Target, a replication protein from Bacilli (possibly one domain of it): MSSLLIDEHPLVVLPSLAKEIGLNEAIMLQQIHFWISKRKHFEDGRYWVYNSYDSWAEQFPFWSKSTIIRILKRLEDRGLIESGNYNRLKIDNTKWYTVNYVKVSELPRKNTPSSQVE

Starting antibody Fv, numbered sequentially along each chain (H: marks heavy-chain residues, L: light-chain residues, and target residues have no prefix): VH: QVHLVQSGAEVKEPGSSVTVSCKASGGTFNDYLFSWVRQAPGQGLEWMGGINPRSGSTTSAQRFQGRVTFTADESTTTVYMDLSSLRSDDTAVYYCAREYGGPPGRSSSLSSEERLSWGQGTLVTVSS VL: EIVMTQSPATLSLSSGERATLSCRASRSVYWSVAWYQQKPGQAPRLLIYDASKRATGFSARFAGSGSGTEFTLTISSLQSEDSAIYYCQQDFGIPPWTFGQGTKVEIK

In silico complex, binder last:
């Protein structure tokens, strides 16, 4: 028997991260980390993922495009992600994303009691 | 259908240069990472380098640095490898290959050929 | 650079036998391993990606496994059309994305 209720690729929720930065932000941050861990795009000494809001919406069909934009902005405003543009063509507006792992490591979730479920 | 079609076989003299082309069809050209791999007669596969057309960034294996150039032309969906100062030990079949590296929402629905495919190979013979 | 070491160099088996091909990385490549099948005069074909995911067009007889530094390709019941050279490749991190030297599988 599958451990999943339905047969699909699940998203990952890290509870202490979600408590610290918000549920939506934690889901998105973890997904950005997942894609850059594939290490396909290396620019300026860092790994990136490039994407469009429509493609983000395909991964998160329960969010509107405006919600996705807001989540990404909140993550960037907190310094947890960075956006960039490594597109060769100036008319190419595709955004590139990476995680600021130093800032993530500074989050206070490390002070959370050990893994007791509430 | 996803296809990589390479230019035809070449016979070259030592010291000359060769350009091998690789025309891609299917998918969005700038969503792929392109690699060049060669195989000397009776030998294994050797990664030479590649290009990310979206950024224009290139890489090459250290042994080819200074002799190899990779370029891409989005308007013709074609990538090129230029290898200069040819020697007899450059005799090989040269393959282009491409791997999907674009927006992640598509990657889980790709066929195997859309995910990664190889060209048919181009034999380059350097007379000694 | 990451060195990929395949063993054995040649695997000679009878039809119907189980073939086991090994690939070892000089350091962790996580799951970033592909396997290719190459028949004489042909380009390589993608067989396995992400260590364990089988490419379309290949029988369920082919199975990939492993992570980190140790990877295995298994052919559960060897058939004559499986005679080929099999290469593993890592595509972890920064190039070069190196290949193993290959394992030749042949039918006795």
């Amino acid at each position: 028997m599958s451990s999943l209720l339905i047969d699909e690729h699940p998203l990952v929720v890290l509870p202490s991260l979600a408590k610290e930065i918000g549920l939506n932000e934690a889901i998105m941050l973890q997904q950005i980390h997942f894609w850059i861990s594939k290490r396909k795009h290396f620019e300026d000494g860092r790994y990136w993922v490039y994407n469009s809001y429509d493609s983000w919406a395909e991964q998160f069909p329960f969010w509107s495009k405006s919600t996705i934009i807001r989540i990404l902005k909140r993550l960037e405003d907190r310094g947890l992600i960075e956006s960039g543009n490594y597109n060769r063509l100036k008319i190419d507006n595709t955004k590139w994303y990476t995680v600021n792992y130093v800032k993530v490591s500074e989050l206070p979730r490390k002070n959370t009691p050990s893994s007791q479920v509430e | 259908q996803v296809h990589l079609v390479q230019s035809g076989a070449e016979v070259k003299e030592p010291g000359s240069s060769v350009t091998v082309s690789c025309k891609a069809s299917g998918g969005t050209f700038n969503d792929y990472l392109f690699s060049w791999v060669r195989q000397a007669p009776g030998q294994g596969l050797e990664w030479m380098g590649g290009i990310n057309p979206r950024s224009g960034s290139t890489t090459s294996a250290q042994r080819f640095q200074g002799r190899v150039t990779f370029t891409a032309d989005e308007s013709t969906t074609t990538v090129y490898m230029d290898l200069s100062s040819l020697r007899s030990d450059d005799t090989a079949v040269y393959y282009c290959a491409r791997e999907y590296g674009g927006p992640p929402g598509r990657s889980s629905s790709l066929s195997s050929e859309e995910r990664l495919s190889w060209g048919q190979g181009t034999l380059v013979t350097v007379s000694s | 650079e990451i060195v990929m070491t395949q063993s054995p160099a040649t695997l000679s088996l009878s039809s119907g036998e189980r073939a086991t091909l090994s690939c070892r990385a000089s350091r962790s490549v996580y799951w970033s391993v592909a396997w290719y099948q190459q028949k004489p005069g042909q380009a390589p074909r993608l067989l396995i990606y992400d260590a364990s995911k089988r490419a379309t067009g290949f029988s369920a007889r082919f199975a990939g496994s492993g992570s980190g530094t140790e990877f295995t390709l298994t052919i559960s019941s060897l058939q004559s059309e499986d005679s080929a050279i099999y290469y593993c490749q890592q595509d972890f991190g920064i190039p070069p994305w190196t290949f193993g030297q290959g394992t030749k599988v042949e039918i006795k």

Every structure and every effect on binding described here comes from computational prediction rather than measurement.

## Candidate 1

Q: The parent sequence, always the best design so far, is initially the starting antibody. How does it respond to H:p.Asp31Ser/H:p.Pro104Arg/L:p.Phe92Glu?

A: Computed binding goes down, so the parent stays. In CDR-H3, H:Pro104 rests against Trp35, Val49 and Asn51. Arginine keeps the Trp35 contact and hydrogen-bonds through backbone to Asn51 and Gln59, but leaves Val49. L:Glu92 in CDR-L3 adds a salt bridge to Arg39, while framework H:Glu74 loses its bridge to Arg88. H:Ser31, like the aspartate, only grazes Tyr50. The new polar contacts apparently fail to repay the losses.

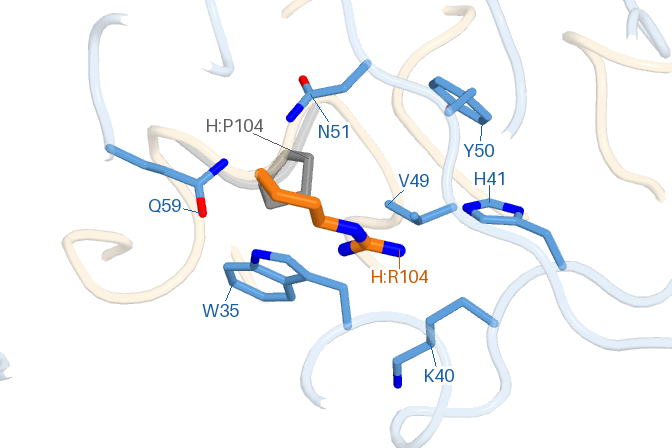
H:p.Pro104Arg near Trp35, Val49, Asn51 and Gln59, with the old side chain gray, the new one orange and target residues blue. Dashes in these pictures mark polar contacts in a single prediction; the text counts only contacts that most of the models share.

## Candidate 2

Q: What follows from H:p.Gly102Leu/L:p.Phe92Leu, in CDR-H3 and CDR-L3?

A: The modelled interaction gets stronger, and this becomes the parent sequence. H:Leu102 lies against the strand residues Tyr50 and Asn51, where glycine only brushed Tyr50. L:Leu92 makes lighter contact with Arg39 than phenylalanine did. The pose shifts: H:Asn52 gains a hydrogen bond to Tyr50, H:Gly101 loses one, and H:Pro103 moves from Tyr50 to Trp35. Neither mutation can be credited alone.

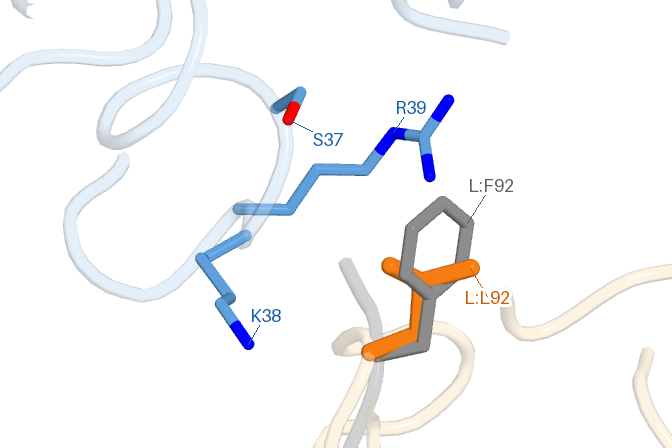
L:p.Phe92Leu beside Ser37, Lys38 and Arg39, with the old binder superimposed on the new pose.

## Candidate 3

Q: How does H:p.Arg106Asn/L:p.Leu92Glu, in the same two loops, compare?

A: It is predicted to bind worse and is dropped. H:Arg106 hydrogen-bonds to the backbone of His9, Glu58 and Gln59 and leans on Leu11 and Gln59. The shorter asparagine only skims His9 and Glu58, probably for lack of reach. Salt bridges form from L:Glu92 to Arg39 and from L:Asp91 to Lys40, but exposed ion pairs compete with water and may add little.

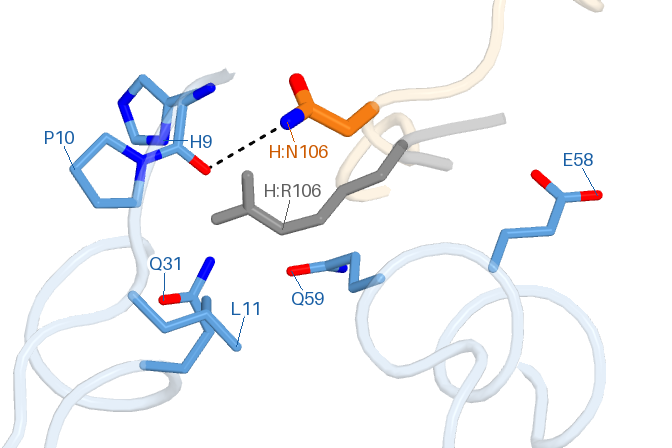
H:p.Arg106Asn with His9, Leu11, Glu58 and Gln59.

## Candidate 4

Q: What is the effect of H:p.Arg106Tyr/L:p.Leu92Phe/L:p.Ile94Leu?

A: This candidate is inferior by the score, and the parent stands. H:Tyr106 keeps the backbone bond to Glu58 and lies against Gln59 and Pro61, but lacks arginine's hydrogen bonds to His9 and Gln59. H:Pro104 also loses its backbone bond to Gln59. L:Phe92 settles against Arg39, while L:Leu94 meets Phe42 where isoleucine met Arg39. The lost hydrogen bonds may matter, though no mutation is isolated.

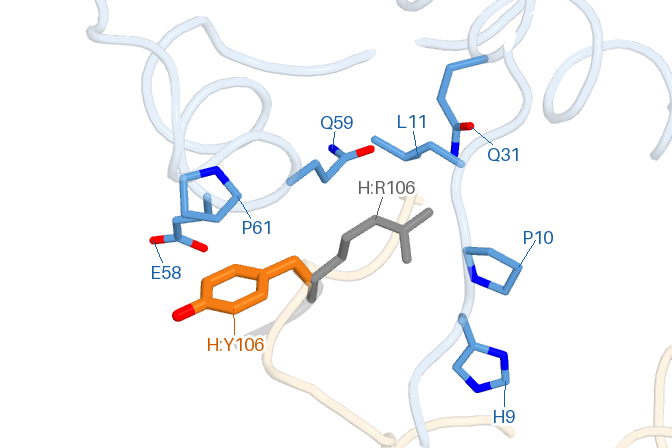
H:p.Arg106Tyr with His9, Glu58, Gln59 and Pro61.

## Candidate 5

Q: In CDR-H2, what does H:p.Pro53Met/H:p.Arg54Lys do?

A: Computed binding is about the same, so the parent is retained. Like arginine, H:Lys54 lies against Tyr50 and Trp96, forms a salt bridge with Asp92 and pairs its backbone with that of Arg88, although it loses Thr94. H:Met53 adds a backbone hydrogen bond to Arg88, which proline only grazed. Elsewhere, hydrogen bonds are both gained and lost. A long, positive side chain seems to preserve most of what H:Arg54 does.

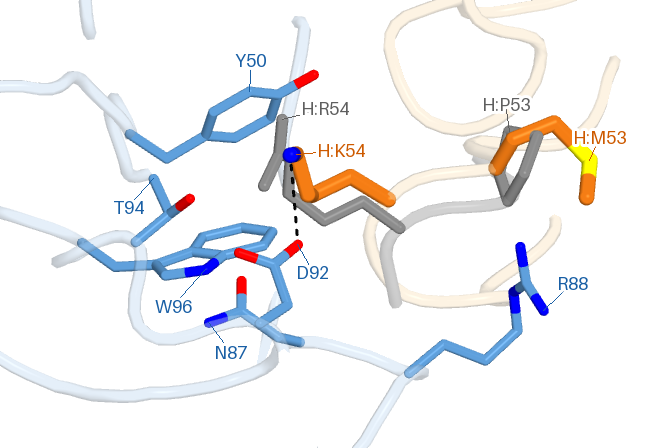
H:p.Pro53Met/H:p.Arg54Lys among Tyr50, Arg88, Asp92, Thr94 and Trp96.

## Candidate 6

Q: How does the complex take H:p.Ser55Gln/H:p.Glu99Asp/H:p.Pro104Ala?

A: The mutations are predicted to destabilize it greatly and are discarded. No reliable pose emerges, so only the parent's contacts offer clues. H:Ser55 hydrogen-bonds to Glu43 beside Tyr86 and Trp96, where glutamine may be too large. Shortening H:Glu99 could strain its salt bridge to Lys40, and alanine offers Trp35 less surface than H:Pro104 does.

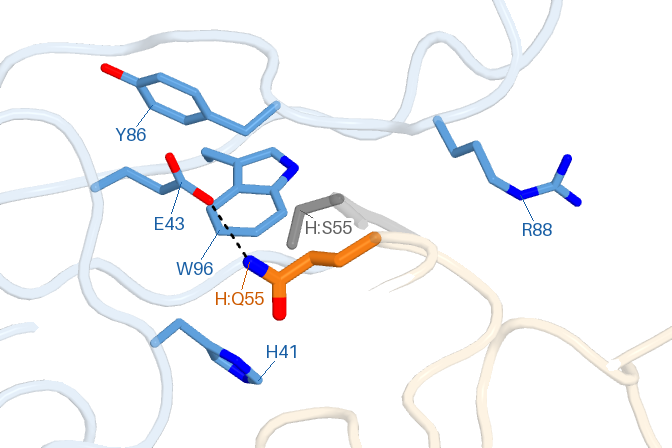
H:p.Ser55Gln near Glu43, Tyr86 and Trp96.

## Candidate 7

Q: What happens with H:p.Pro53Ile/H:p.Leu102Gly, which returns H:102 to its starting residue?

A: Computed binding goes up, giving a new parent sequence. H:Ile53 makes a backbone hydrogen bond to Arg88, as methionine did. H:Gly102 gives up leucine's contact with Tyr50 and Asn51, but its neighbours rearrange: H:Pro103 returns to Tyr50 and H:Pro104 to Val49. H:Asn30 also regains a backbone bond to Tyr50, while H:Asn52 loses its bond there. Removing proline's backbone constraint at H:53, reseating CDR-H3, or both may explain the gain.

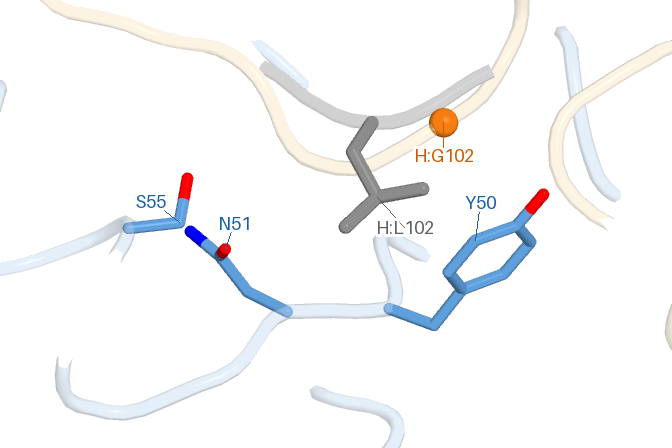
H:p.Leu102Gly beside Tyr50, Asn51 and Ser55.

## Candidate 8

Q: What comes of H:p.Arg106Tyr/H:p.Ser109Tyr/L:p.Gly93Ser?

A: The result is superior by the score, and all three mutations are carried forward. In this parent H:Arg106 only brushes Glu58, and H:Ser109 has no steady contact. H:Tyr106 now lies against the helical residues Ser55 and Glu58, while H:Tyr109 rests on Glu58 and hydrogen-bonds to it. Tyrosine suits such a surface, offering a broad ring and a polar tip. L:Ser93 stays marginal, though L:Ile94 gains contact with Phe42. Unlike in candidate 4, the arginine has little to lose, which may help explain the different outcome.

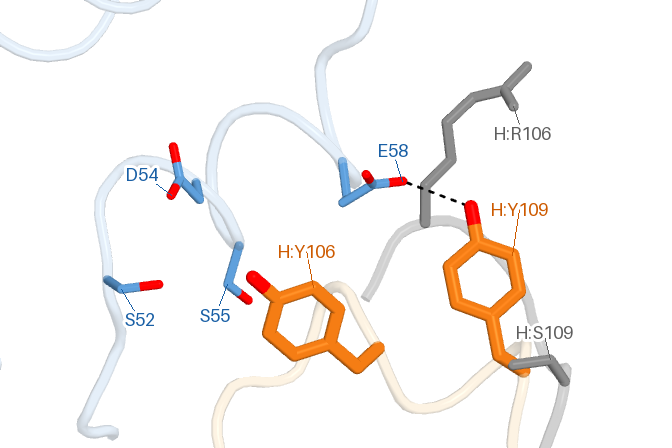
H:p.Arg106Tyr/H:p.Ser109Tyr near Ser55 and Glu58, with the old binder superimposed on the new pose.

## Candidate 9

Q: How does H:p.Gly101Met/H:p.Gly102Ser, in CDR-H3, fare?

A: It is predicted to bind far worse and is not kept. The antibody cannot be placed with confidence. In the parent, H:Gly101 hydrogen-bonds through its backbone to His41 and Tyr50, a close approach that methionine may disturb. H:Gly102 only grazes Tyr50, and that position has accommodated leucine before, so suspicion falls more on H:Met101.

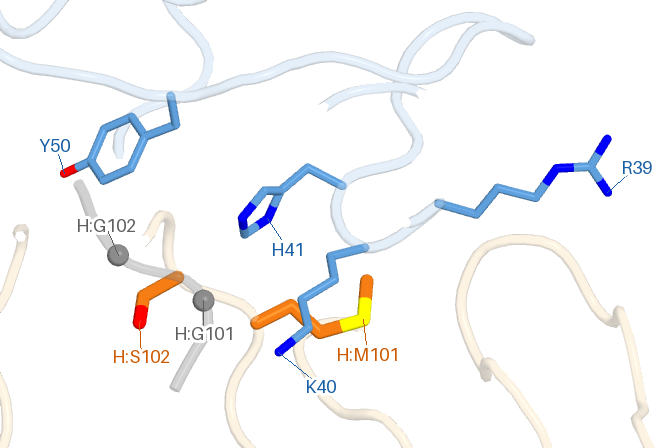
H:p.Gly101Met/H:p.Gly102Ser near Lys40, His41 and Tyr50.

## Candidate 10

Q: What does H:p.Asn52Leu/H:p.Tyr100Phe/H:p.Ser107Arg do to the modelled interaction?

A: It gets much weaker, leaving the parent in place. Without a dependable pose, the cause is uncertain. Leucine's side chain cannot reproduce the hydrogen bond from H:Asn52 to His41. H:Tyr100 binds Lys40 through backbone, which phenylalanine could in principle retain. H:Ser107 just reaches Trp35, and arginine would bring bulk and charge there.

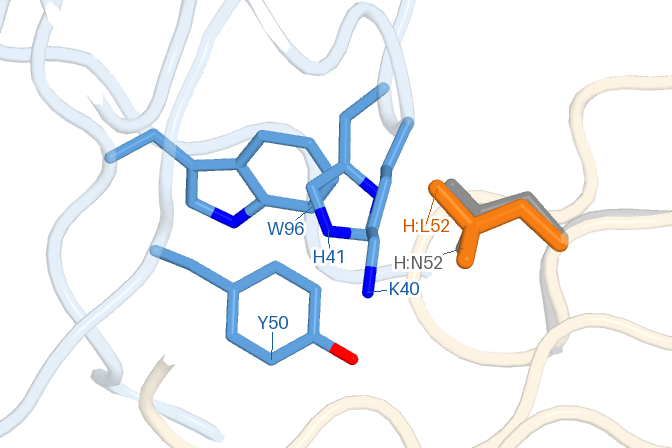
H:p.Asn52Leu near Lys40, His41, Tyr50 and Trp96, with the variant superimposed on the earlier pose.

## Candidate 11

Q: What is the outcome of H:p.Arg54Ala/L:p.Asp50Tyr, in CDR-H2 and CDR-L2?

A: Computed binding goes down sharply, and the candidate is set aside. H:Ala54 retains the backbone bond to Arg88 and contact with Tyr50 and Trp96, but loses the Asp92 salt bridge and the Thr94 hydrogen bond. L:Tyr50 trades aspartate's salt bridge to Lys38 for contact with His9. The backbone bonds from H:Asn30 and H:Gly101 to the target's Tyr50 also disappear. Each mutation removes a complementary charge, so either could be costly.

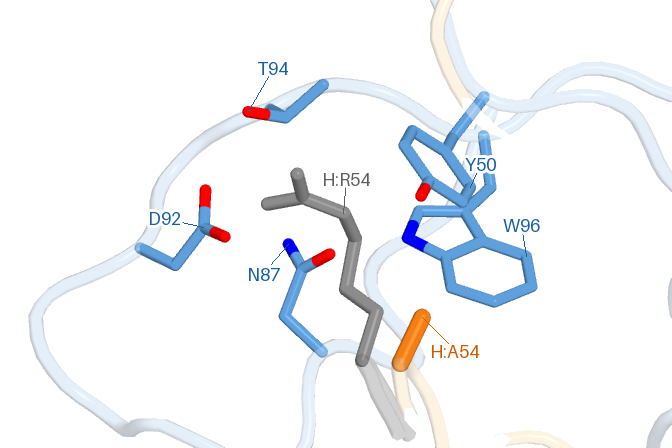
H:p.Arg54Ala with Tyr50, Asp92, Thr94 and Trp96.

## Candidate 12

Q: How does H:p.Arg54Thr/H:p.Tyr100His compare with the parent sequence?

A: It is far inferior by the score and is not adopted. No trustworthy pose is found. Threonine is short and neutral, so it cannot replace the salt bridge from H:Arg54 to Asp92, which lysine preserved. Histidine at H:100 may also unsettle the backbone that binds Lys40.

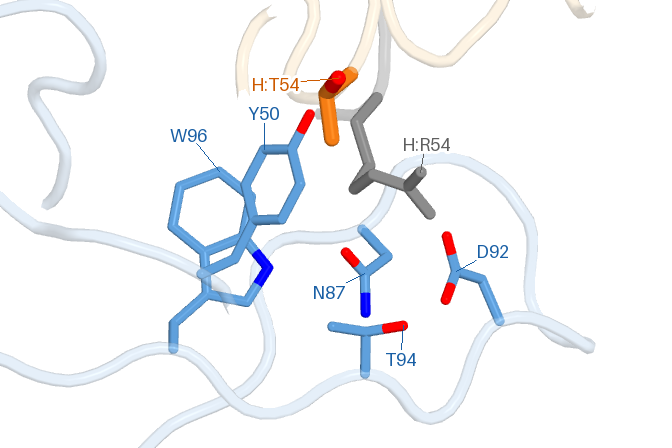
H:p.Arg54Thr with Tyr50, Asp92, Thr94 and Trp96.

## Candidate 13

Q: Within CDR-H3, what follows from H:p.Gly101Leu/H:p.Tyr106Arg?

A: The pair is predicted to destabilize the complex severely, so the parent remains. H:Leu101 keeps the backbone bonds to His41 and Tyr50 and presses against Lys40 and His41. However, H:Leu33 in CDR-H1 loses those same partners, suggesting that the new side chain displaces an existing contact. H:Asn30 loses its bond to Tyr50, and H:Arg106 only skims Ser55 and Glu58, where tyrosine sat firmly.

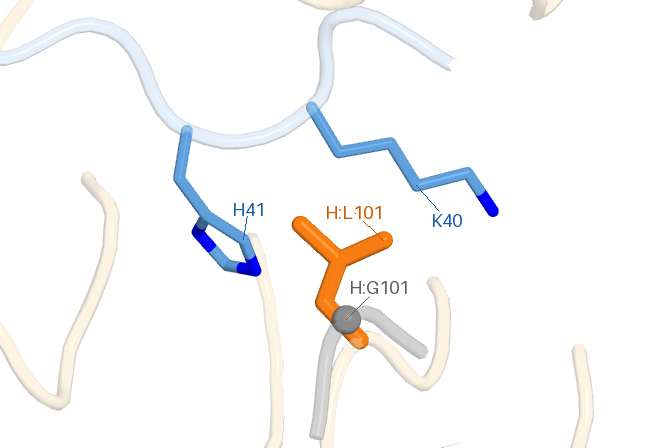
H:p.Gly101Leu beside Lys40 and His41.

## Candidate 14

Q: What about H:p.Gly101Leu/H:p.Pro103Phe?

A: The modelled interaction gets far weaker, and the mutations are dropped. The binding pose is too uncertain to read. H:Leu101 may again crowd the site beside His41, while phenylalanine replaces the compact, rigid H:Pro103 that rests against Tyr50 and Asn51. Either could distort the loop.

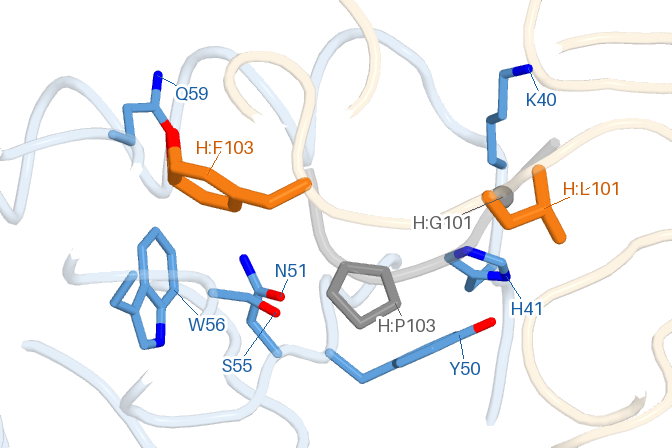
H:p.Gly101Leu/H:p.Pro103Phe near Lys40, His41, Tyr50 and Asn51.

## Candidate 15

Q: What does H:p.Pro103Leu/L:p.Ile94Phe do?

A: It is predicted to bind much worse, and the parent is kept. H:Leu103 touches Asn51 but leaves Tyr50. L:Phe94 retains isoleucine's contacts with Phe42 and Tyr47 and adds a backbone bond to Tyr47. The pose shifts, however, separating H:Asn30 from Tyr50 and both H:Gly105 and H:Tyr106 from Ser55. Proline may hold CDR-H3 in shape, although the larger L:Phe94 could also drive the shift.

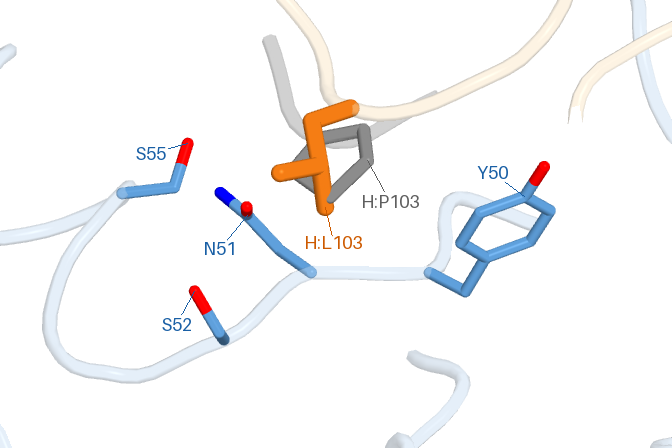
H:p.Pro103Leu beside Tyr50, Asn51 and Ser55.

## What the target wants

Candidate 8 is the best design overall, with a confidently modelled interface and far better predicted binding than the start. It carries H:p.Pro53Ile/H:p.Arg106Tyr/H:p.Ser109Tyr/L:p.Phe92Leu/L:p.Gly93Ser.

Final sequence: VH: QVHLVQSGAEVKEPGSSVTVSCKASGGTFNDYLFSWVRQAPGQGLEWMGGINIRSGSTTSAQRFQGRVTFTADESTTTVYMDLSSLRSDDTAVYYCAREYGGPPGYSSYLSSEERLSWGQGTLVTVSS VL: EIVMTQSPATLSLSSGERATLSCRASRSVYWSVAWYQQKPGQAPRLLIYDASKRATGFSARFAGSGSGTEFTLTISSLQSEDSAIYYCQQDLSIPPWTFGQGTKVEIK

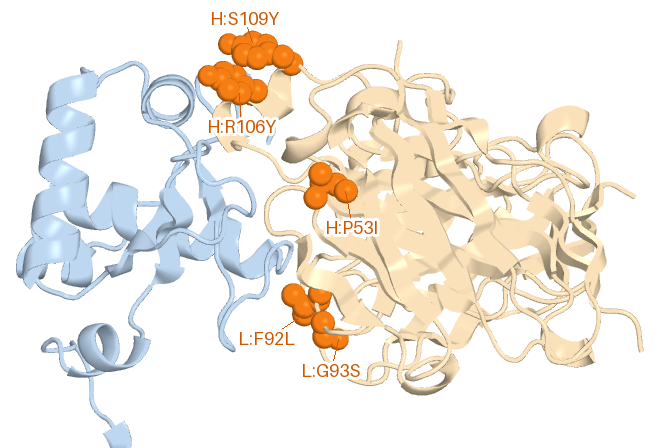
The final complex, with the target pale blue, the binder pale orange and side chains that differ from the start as orange spheres.

Since mutations always come in groups, preferences at single positions are inferences. In CDR-H2, the predictions favor a long, positive side chain at H:54, lying against Tyr50 and Trp96 and reaching Asp92. Around it, they favor a non-proline residue such as isoleucine at H:53 and small polar residues: H:Asn52 for His41, and H:Ser55 and H:Ser57 for Glu43.

In CDR-H3, they favor glycine at H:101, leaving room for H:Leu33 against Lys40 and His41. Prolines at H:103 and H:104 cover Trp35 and the strand from Val49 to Asn51, and tyrosines at H:106 and H:109 suit the helix bearing Ser55 and Glu58.

The best model also pairs acidic H:Glu74, H:Glu99 and L:Asp50 with Arg88, Lys40 and Lys38, respectively, and sets aliphatic L:Leu92 against Arg39 and L:Ile94 against Phe42 and Tyr47. The predictions disfavor combinations that put a short, neutral residue at H:54, add bulk at H:101, replace the prolines at H:103 or H:104, or introduce glutamate at L:92, even though it forms a salt bridge.